The starting design is a nanobody modelled against a YchJ family protein from the Alteromonas/Salinimonas group.

Target: MRCYCCSSLLYADCCEPIVDKHEAASTAEALMRSRFTAYCLQKYQYIVDTYSADERAGLIAEDIAKSAADTRWFALNINETNTAAQTVEFSAFFFEKNKTGKLHETSEFVLENNQWRYRSGTIHNDSGMMKIGRNDPCPCLSNKKFKQCCAQTK

Starting nanobody: QVQLQESGGGSVQPGGSLTLSCAASGYTSFIDVMGWFRQAPGKENEGVAAIDTDDGSTTYADSVKGRFTISRDNAKDTVYLRMNSLKPEDTAIYYCASRIREILNSPPETYWGQGTQVTVSS

Structure prediction before any mutation:
């Protein structure tokens, strides 16, 4: 099956080894893709475990699950990676209460004991509820129209 | 970013009333709590009132219960603080605050307005 993170790879060759088999993400981008996949699969303990140590304090998977209860993530676009700054800029798309939304974020990552961890993010002002045209290309990069792709899964 | 614009502050005599408003703009869909804090001269910030944007439940500081009412206009992303029976002790800079819920990679964050002065004096 196609990976949830909307890479051109199969799930088994992309995020599954990292999320389910505990292999280390090789790059900040790979960690970002794996965390998005974990949100799609409701694997919230993975989200807690992959925060940086200083940001992990006080986080529990149950609280993340409550926050995410009405949100269904369906597409991820990596806009830019910056190796020197250890950042990944992305747009993530979701359904919430029959509306479509976008989170546009630049996320900072750090290495802790040679493993990538999510530290923090800056949300861009174009984030929020939005409309995607039924005949627009689907944001999941399937080359299908939205109405014939992710819109079917609302 | 969420941007918060307060209005409605001013001077009033003891026993008077004021209504503060706070309009949120930007990516307001992620706000899960809005509320008011205040800072009197030489004091730390004190939470005054908060409203949950999902179920509308409210909380109040003990010092303002029964006198202040927080409410929200869901259509405008605006919260109000109706302040009745004002006392000199209520004199402070009042700050609107909004909390952005955790969304994907980002932990919850609080955004603050610039503040509006409320002065209660005879």
């Amino acid at each position: 099956m196609r990976c949830y993170c909307c890479s051109s790879l199969l799930y088994a060759d992309c995020c599954e080894p990292i999320v389910d088999k505990h292999e280390a993400a090789s790059t900040a981008e790979a960690l970002m893709r794996s965390r998005f996949t974990a949100y799609c699969l409701q694997k919230y303990q993975y989200i807690v475990d992959t925060y940086s140590a200083d940001e992990r304090a006080g986080l529990i998977a149950e609280d993340i699950a409550k926050s995410a209860a009405d949100t269904r993530w369906f597409a991820l676009n990596i806009n830019e990676t910056n190796t020197a700054a250890q950042t990944v800029e992305f747009s993530a798309f979701f359904f919430e209460k029959n509306k479509t939304g976008k989170l546009h974020e630049t996320s900072e990552f750090v290495l802790e004991n040679n493993q990538w961890r999510y530290r923090s993010g800056t949300i861009h002002n174009d984030s929020g509820m939005m409309k995607i045209g039924r005949n627009d290309p689907c944001p999941c990069l399937s080359n299908k129209k939205f109405k014939q792709c992710c819109a079917q899964t609302k | 970013q969420v941007q918060l614009q307060e209005s409605g502050g001013g001077s009033v005599q003891p026993g008077g009333s004021l209504t503060l408003s706070c309009a949120a703009s930007g990516y307001t869909s992620f706000i899960d709590v809005m509320g008011w804090f205040r800072q009197a001269p030489g004091k730390e910030n004190e939470g005054v009132a908060a409203i949950d944007t999902d179920d509308g439940s409210t909380t109040y500081a003990d010092s303002v219960k029964g006198r202040f009412t927080i409410s929200r206009d869901n259509a405008k992303d605006t919260v109000y603080l109706r302040m009745n029976s004002l006392k000199p002790e209520d004199t402070a800079i009042y700050y609107c605050a909004s909390r952005i819920r955790e969304i994907l990679n980002s932990p919850p964050e609080t955004y603050w307005g610039q503040g509006t002065q409320v002065t209660v004096s005879s």

Numbering runs sequentially along each chain, not by an antibody scheme. In the binder's CDR3 loop, Ile103 and Leu104 sit against a hydrophobic target patch of Tyr39, Trp73, Phe90 and Leu103, while Asn105 hydrogen-bonds to target Arg35. CDR1 rests along the target's Ile123 to Met129 stretch, and binder Asp54 and Arg101 form salt bridges with target Lys97 and Glu96. The structures and binding effects described here, however plausible, are computed rather than measured.

## Round 1: positions 102 and 107

Changing glutamate 102 to arginine and proline 107 to leucine strengthens predicted binding. Arg102 keeps the glutamate's contact with target Ser67, reaches Ile64 and hydrogen-bonds to Tyr51. Leu107 lies against target Glu55, where proline only grazed Tyr51. Either change could help, and the pair becomes the parent, the design that later changes build on.

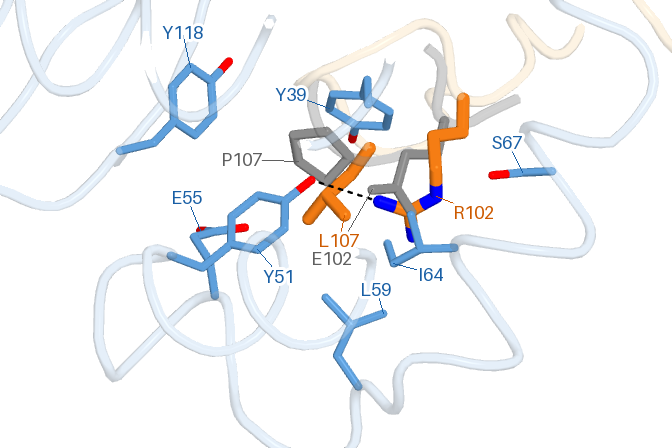
Glutamate 102 to arginine and proline 107 to leucine, with old side chains gray, new ones orange, and target residues including Tyr51 and Glu55 blue. Each close-up shows one of several predicted models, with close polar atoms joined by dashes; the description keeps to bonds found in a majority of the models.

## Round 2: position 27

Tyrosine 27 to phenylalanine makes for an essentially unchanged binder in the prediction. Both rings touch target Ile123 and Asn125, suggesting that the hydroxyl adds little. The parent stays.

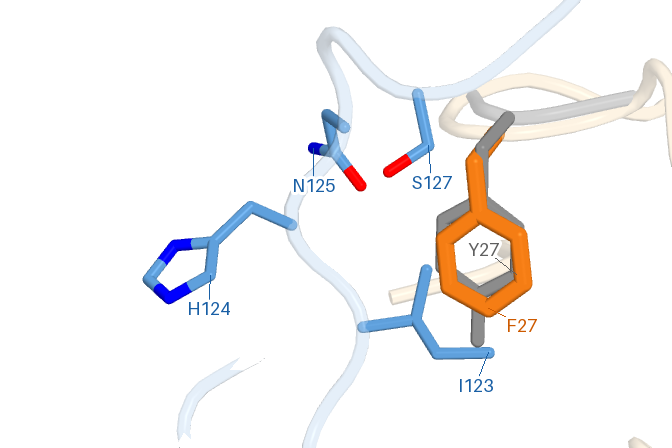
Tyrosine 27 to phenylalanine, beside target Ile123 and Asn125.

## Round 3: positions 106 and 107

Serine 106 to arginine, with leucine 107 back to proline, produces tighter predicted binding than the parent. Serine hydrogen-bonded to target Glu105; the longer arginine lies along Gly121 and Ile123 and bonds to the Gly121 backbone. That may outweigh proline's fainter contact with target Glu55 and binder Ile103's lost contact with target Phe94. Both changes carry forward.

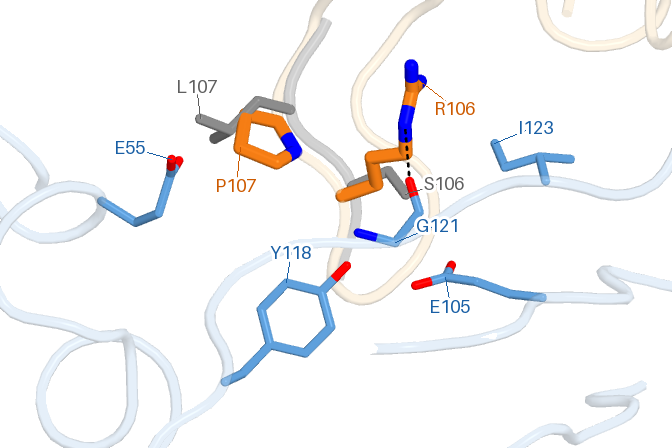
Serine 106 to arginine and leucine 107 to proline, near target Glu55, Gly121 and Ile123.

## Round 4: positions 101 and 103

For arginine 101 to valine plus isoleucine 103 to valine, binding is expected to fall sharply. No reliable pose emerges, so any explanation rests on the parent. Valine cannot replace the salt bridge to target Glu96, and at 103 it offers less surface to target Trp73 and Leu103. Neither change is kept.

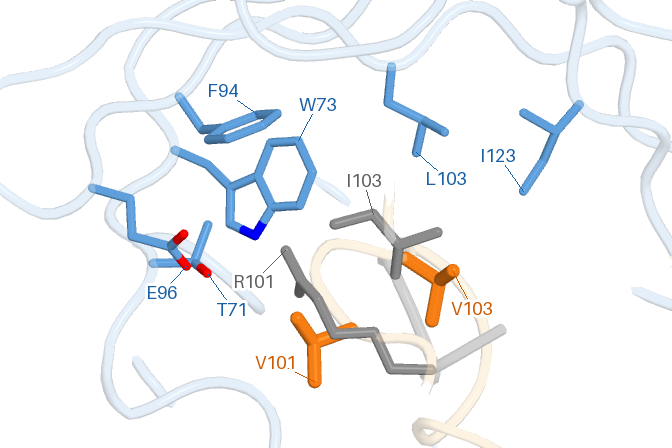
Arginine 101 and isoleucine 103 to valine, near target Trp73, Glu96 and Leu103.

## Round 5: positions 102 and 104

With arginine 102 to lysine and leucine 104 to glutamine, the modelled complex is far weaker. The binder's placement becomes uncertain. Glutamine would bring a polar amide into the aromatic patch that leucine occupied, and lysine may not reproduce arginine's bond to target Tyr51. The parent stands.

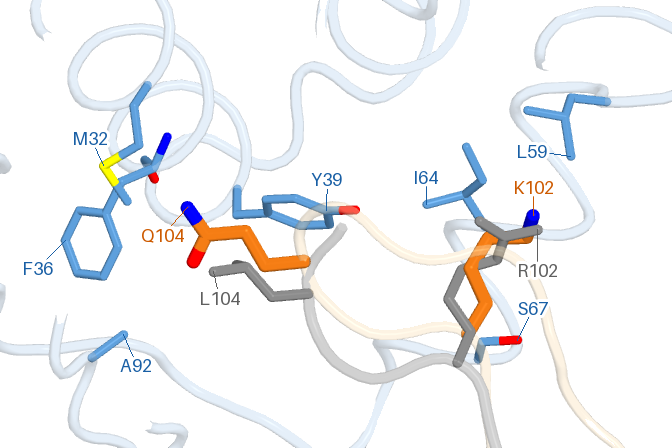
Arginine 102 to lysine and leucine 104 to glutamine, near target Tyr39, Ile64 and Ser67.

## Round 6: positions 103 and 104

Isoleucine 103 to valine with leucine 104 to serine is predicted to impair binding severely. There is no dependable structure, but shrinking both side chains plausibly leaves target Trp73 and Leu103 poorly covered. Both changes are dropped.

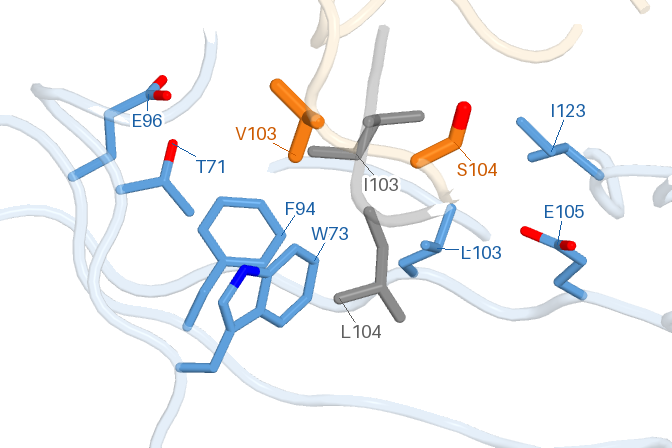
Isoleucine 103 to valine and leucine 104 to serine, near target Trp73 and Leu103.

## Round 7: position 100

Isoleucine 100 to threonine strengthens predicted binding. Neither residue touches the target consistently, so the effect is probably indirect, perhaps a shift in the loop. Binder Arg102 gains contact with target Leu59, the Leu104 backbone bonds to target Tyr51, and Asn105 bonds to target Glu105, while Arg106 loses its bond to target Gly121. Thr100 joins the parent.

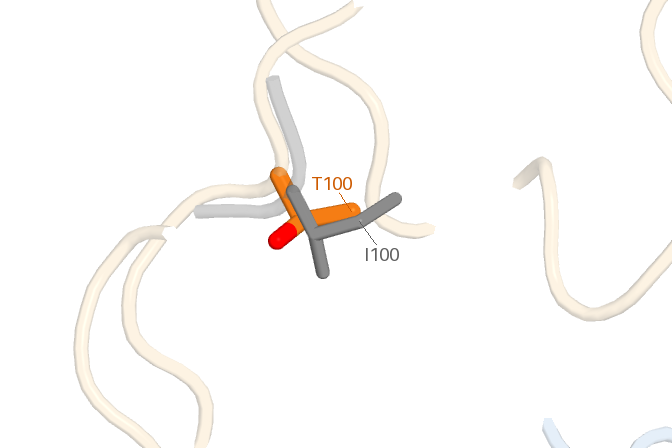
Isoleucine 100 to threonine, with no target residue close enough to draw.

## Round 8: positions 102 and 105

Arginine 102 to serine with asparagine 105 to isoleucine makes for a much worse predicted binder, with no settled pose. Serine likely cannot span target Tyr51, Leu59 and Ile64, and isoleucine's side chain cannot hydrogen-bond to target Arg35 or Glu105. The parent stays.

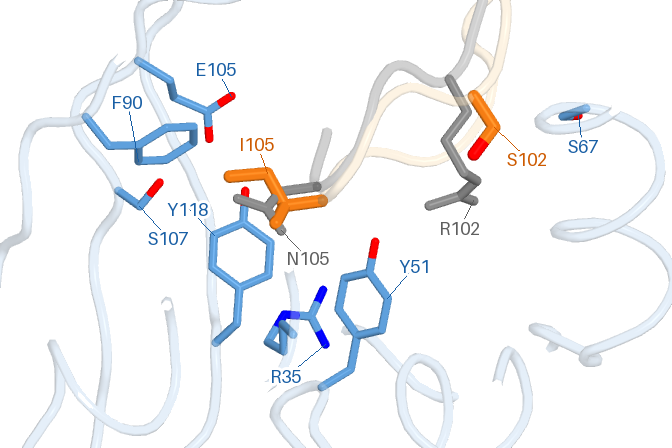
Arginine 102 to serine and asparagine 105 to isoleucine, near target Arg35, Tyr51 and Glu105.

## Round 9: positions 29 and 104

Serine 29 to asparagine with leucine 104 to isoleucine produces far looser predicted binding and no trustworthy pose. Isoleucine is still hydrophobic, but its branch near the backbone may fit the patch badly. Alternatively, asparagine may disrupt serine's bond to the target Met129 backbone. Neither is kept.

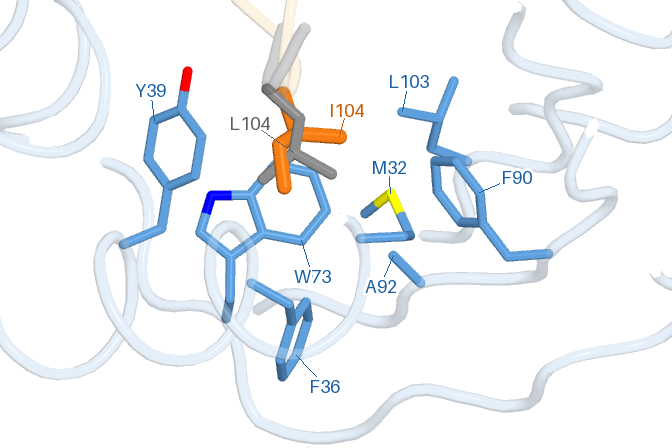
Leucine 104 to isoleucine, among target Tyr39, Trp73 and Phe90.

## Round 10: position 105

For asparagine 105 to glutamate, binding is expected to fall steeply. The glutamate forms a salt bridge with target Arg35 but loses asparagine's bond to target Glu105. The binder's Leu104 backbone also lets go of target Tyr51, and neighboring contacts shift. An amide both donates and accepts hydrogen bonds, which may suit a spot between opposite charges better than an acid does. Asn105 stays.

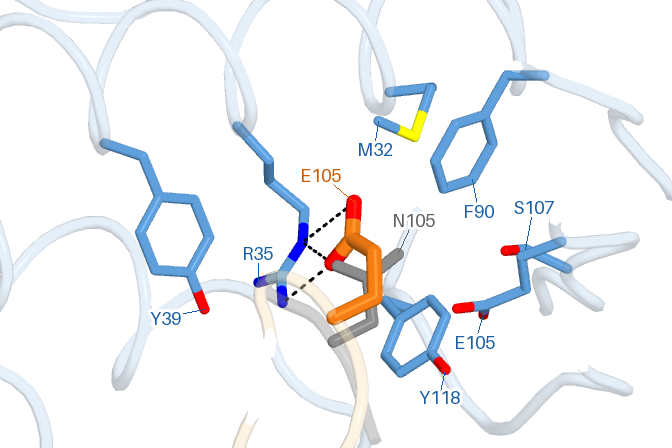
Asparagine 105 to glutamate, near target Arg35, Glu105 and Tyr118.

## Round 11: positions 27 and 30

With tyrosine 27 to asparagine and phenylalanine 30 to tyrosine, the modelled complex is much weaker and its geometry unclear. Asparagine removes the ring resting on target Ile123, while the added hydroxyl at 30 may sit poorly by target Phe94 and Leu103. The parent is retained.

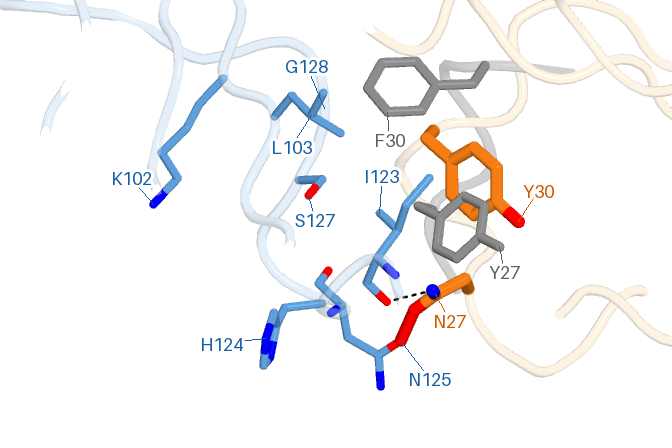
Tyrosine 27 to asparagine and phenylalanine 30 to tyrosine, near target Leu103, Ile123 and Ser127.

## Round 12: positions 105 and 106

Asparagine 105 to isoleucine with arginine 106 to glycine is predicted to impair binding heavily. Without a credible pose, the likely costs are the amide's hydrogen bonds and arginine's packing along target Ser120, Gly121 and Ile123. Both changes are discarded.

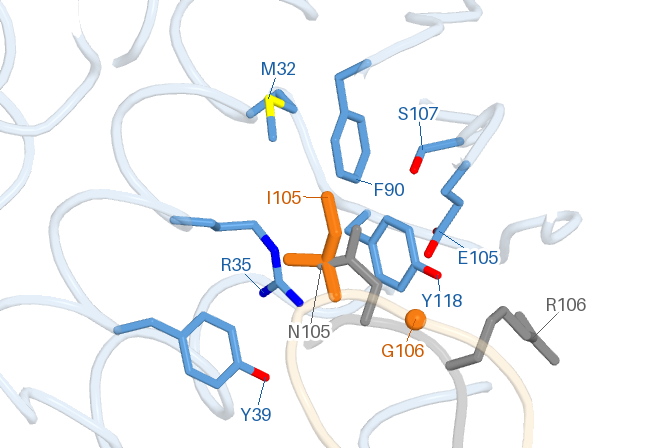
Asparagine 105 to isoleucine and arginine 106 to glycine, near target Arg35, Glu105 and Tyr118.

## Round 13: positions 27 and 104

Tyrosine 27 to arginine with leucine 104 to glutamate greatly weakens predicted binding, and the binder finds no clear placement. Burying a charge in the hydrophobic patch is probably costly, though losing the ring against target Ile123 could contribute. The parent stands.

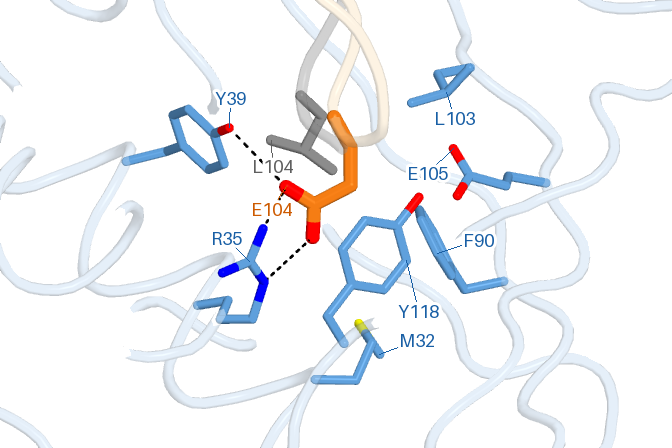
Leucine 104 to glutamate, near target Tyr39, Phe90 and Leu103.

## Round 14: positions 29 and 30

Serine 29 to alanine with phenylalanine 30 to aspartate makes for a far worse predicted binder, without a reliable pose. Alanine lacks serine's hydroxyl for bonding to the target Met129 backbone, and aspartate puts a charge where a ring met target Phe94 and Leu103. Either could hurt, and neither is kept.

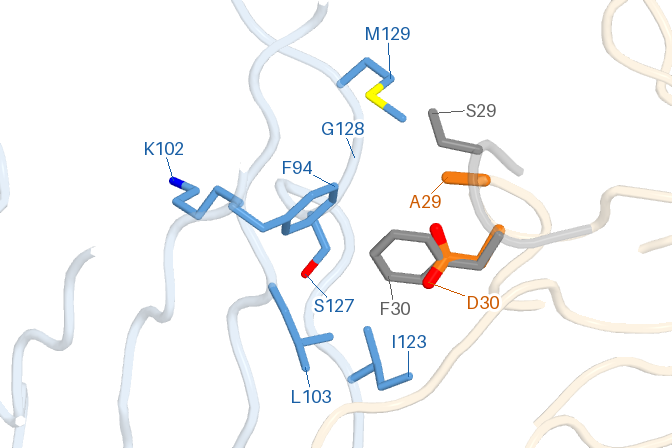
Serine 29 to alanine and phenylalanine 30 to aspartate, near target Phe94, Leu103 and Met129.

## Round 15: positions 29 and 104

Serine 29 to aspartate with leucine 104 to methionine produces tighter predicted binding. Asp29 keeps the bond to the target Met129 backbone and now also rests against that residue. Met104 retains leucine's contacts and reaches target Phe36, perhaps because its flexible, unbranched chain extends deeper. Binder Phe30 loses touch with target Leu103. The two contributions cannot be separated, and both changes carry forward.

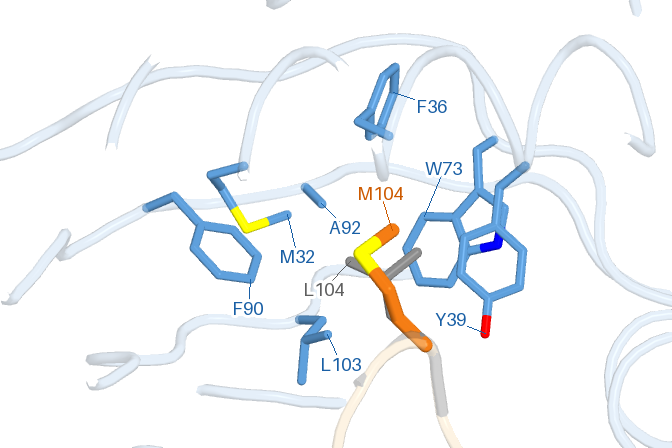
Leucine 104 to methionine, among target Phe36, Tyr39, Trp73 and Phe90.

## Round 16: positions 30 and 101

For phenylalanine 30 to tyrosine plus arginine 101 to threonine, binding is expected to drop sharply. The pose is uncertain, but threonine cannot keep the salt bridge to target Glu96, and tyrosine's hydroxyl may crowd the contact near target Phe94. The parent stays.

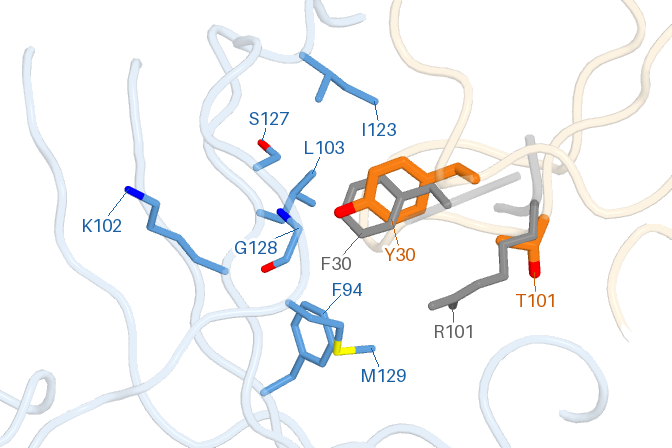
Phenylalanine 30 to tyrosine and arginine 101 to threonine, with target Phe94, Ser127 and Gly128.

## Round 17: positions 102 and 106

With arginine 102 to asparagine and arginine 106 to glutamate, the modelled complex is weaker. Asn102 bonds to target Ser67 but no longer reaches Tyr51 or Ile64. Glu106 bonds to target Tyr118 and the Gly121 backbone, yet sits close to target Glu105, which probably repels it. Binder Met104 and Asn105 also lose their bonds to target Tyr51 and Glu105, respectively. Neither change is kept.

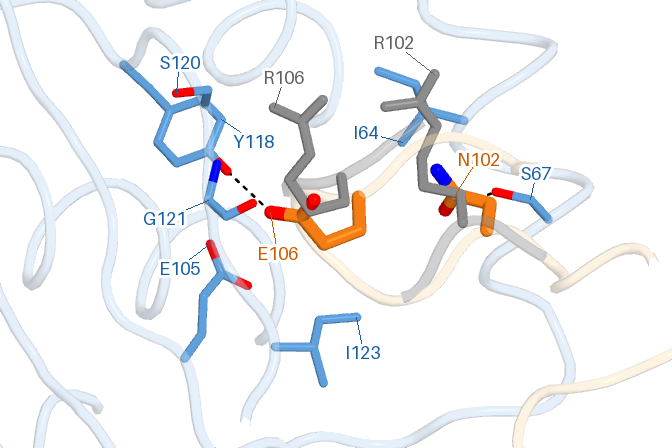
Arginine 102 to asparagine and arginine 106 to glutamate, near target Ser67, Glu105 and Tyr118.

## What this target wants

The best design comes from round 15 and is predicted to bind far better than the start. It carries Asp29, Thr100, Arg102, Met104 and Arg106.

Final nanobody: QVQLQESGGGSVQPGGSLTLSCAASGYTDFIDVMGWFRQAPGKENEGVAAIDTDDGSTTYADSVKGRFTISRDNAKDTVYLRMNSLKPEDTAIYYCASRTRRIMNRPPETYWGQGTQVTVSS

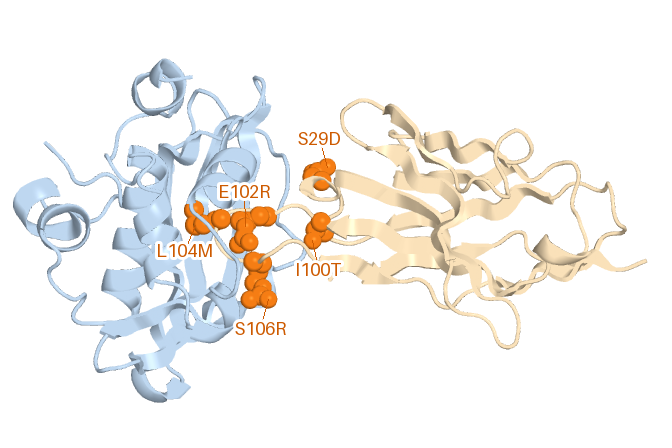
The final complex, with the target pale blue, the binder pale orange and side chains that differ from the start as orange spheres.

The predictions favor a CDR3 with a hydrophobic center: isoleucine at 103 and methionine or leucine at 104, facing the target's aromatic patch. Around it they favor Arg101 for the salt bridge to target Glu96, long arginines at 102 and 106, and Asn105 between target Arg35 and Glu105. Threonine at 100 appears to help indirectly. In CDR1, they favor either tyrosine or phenylalanine at 27, serine or aspartate at 29, and phenylalanine at 30.

The clearest thing to avoid is glutamate at binder position 105, despite its modelled salt bridge. The other warnings come from paired changes and are less certain. The predictions disfavor polar, charged or beta-branched residues at 104, shorter side chains at 101 to 103, isoleucine at 105, glycine or glutamate at 106, and tyrosine or aspartate at 30.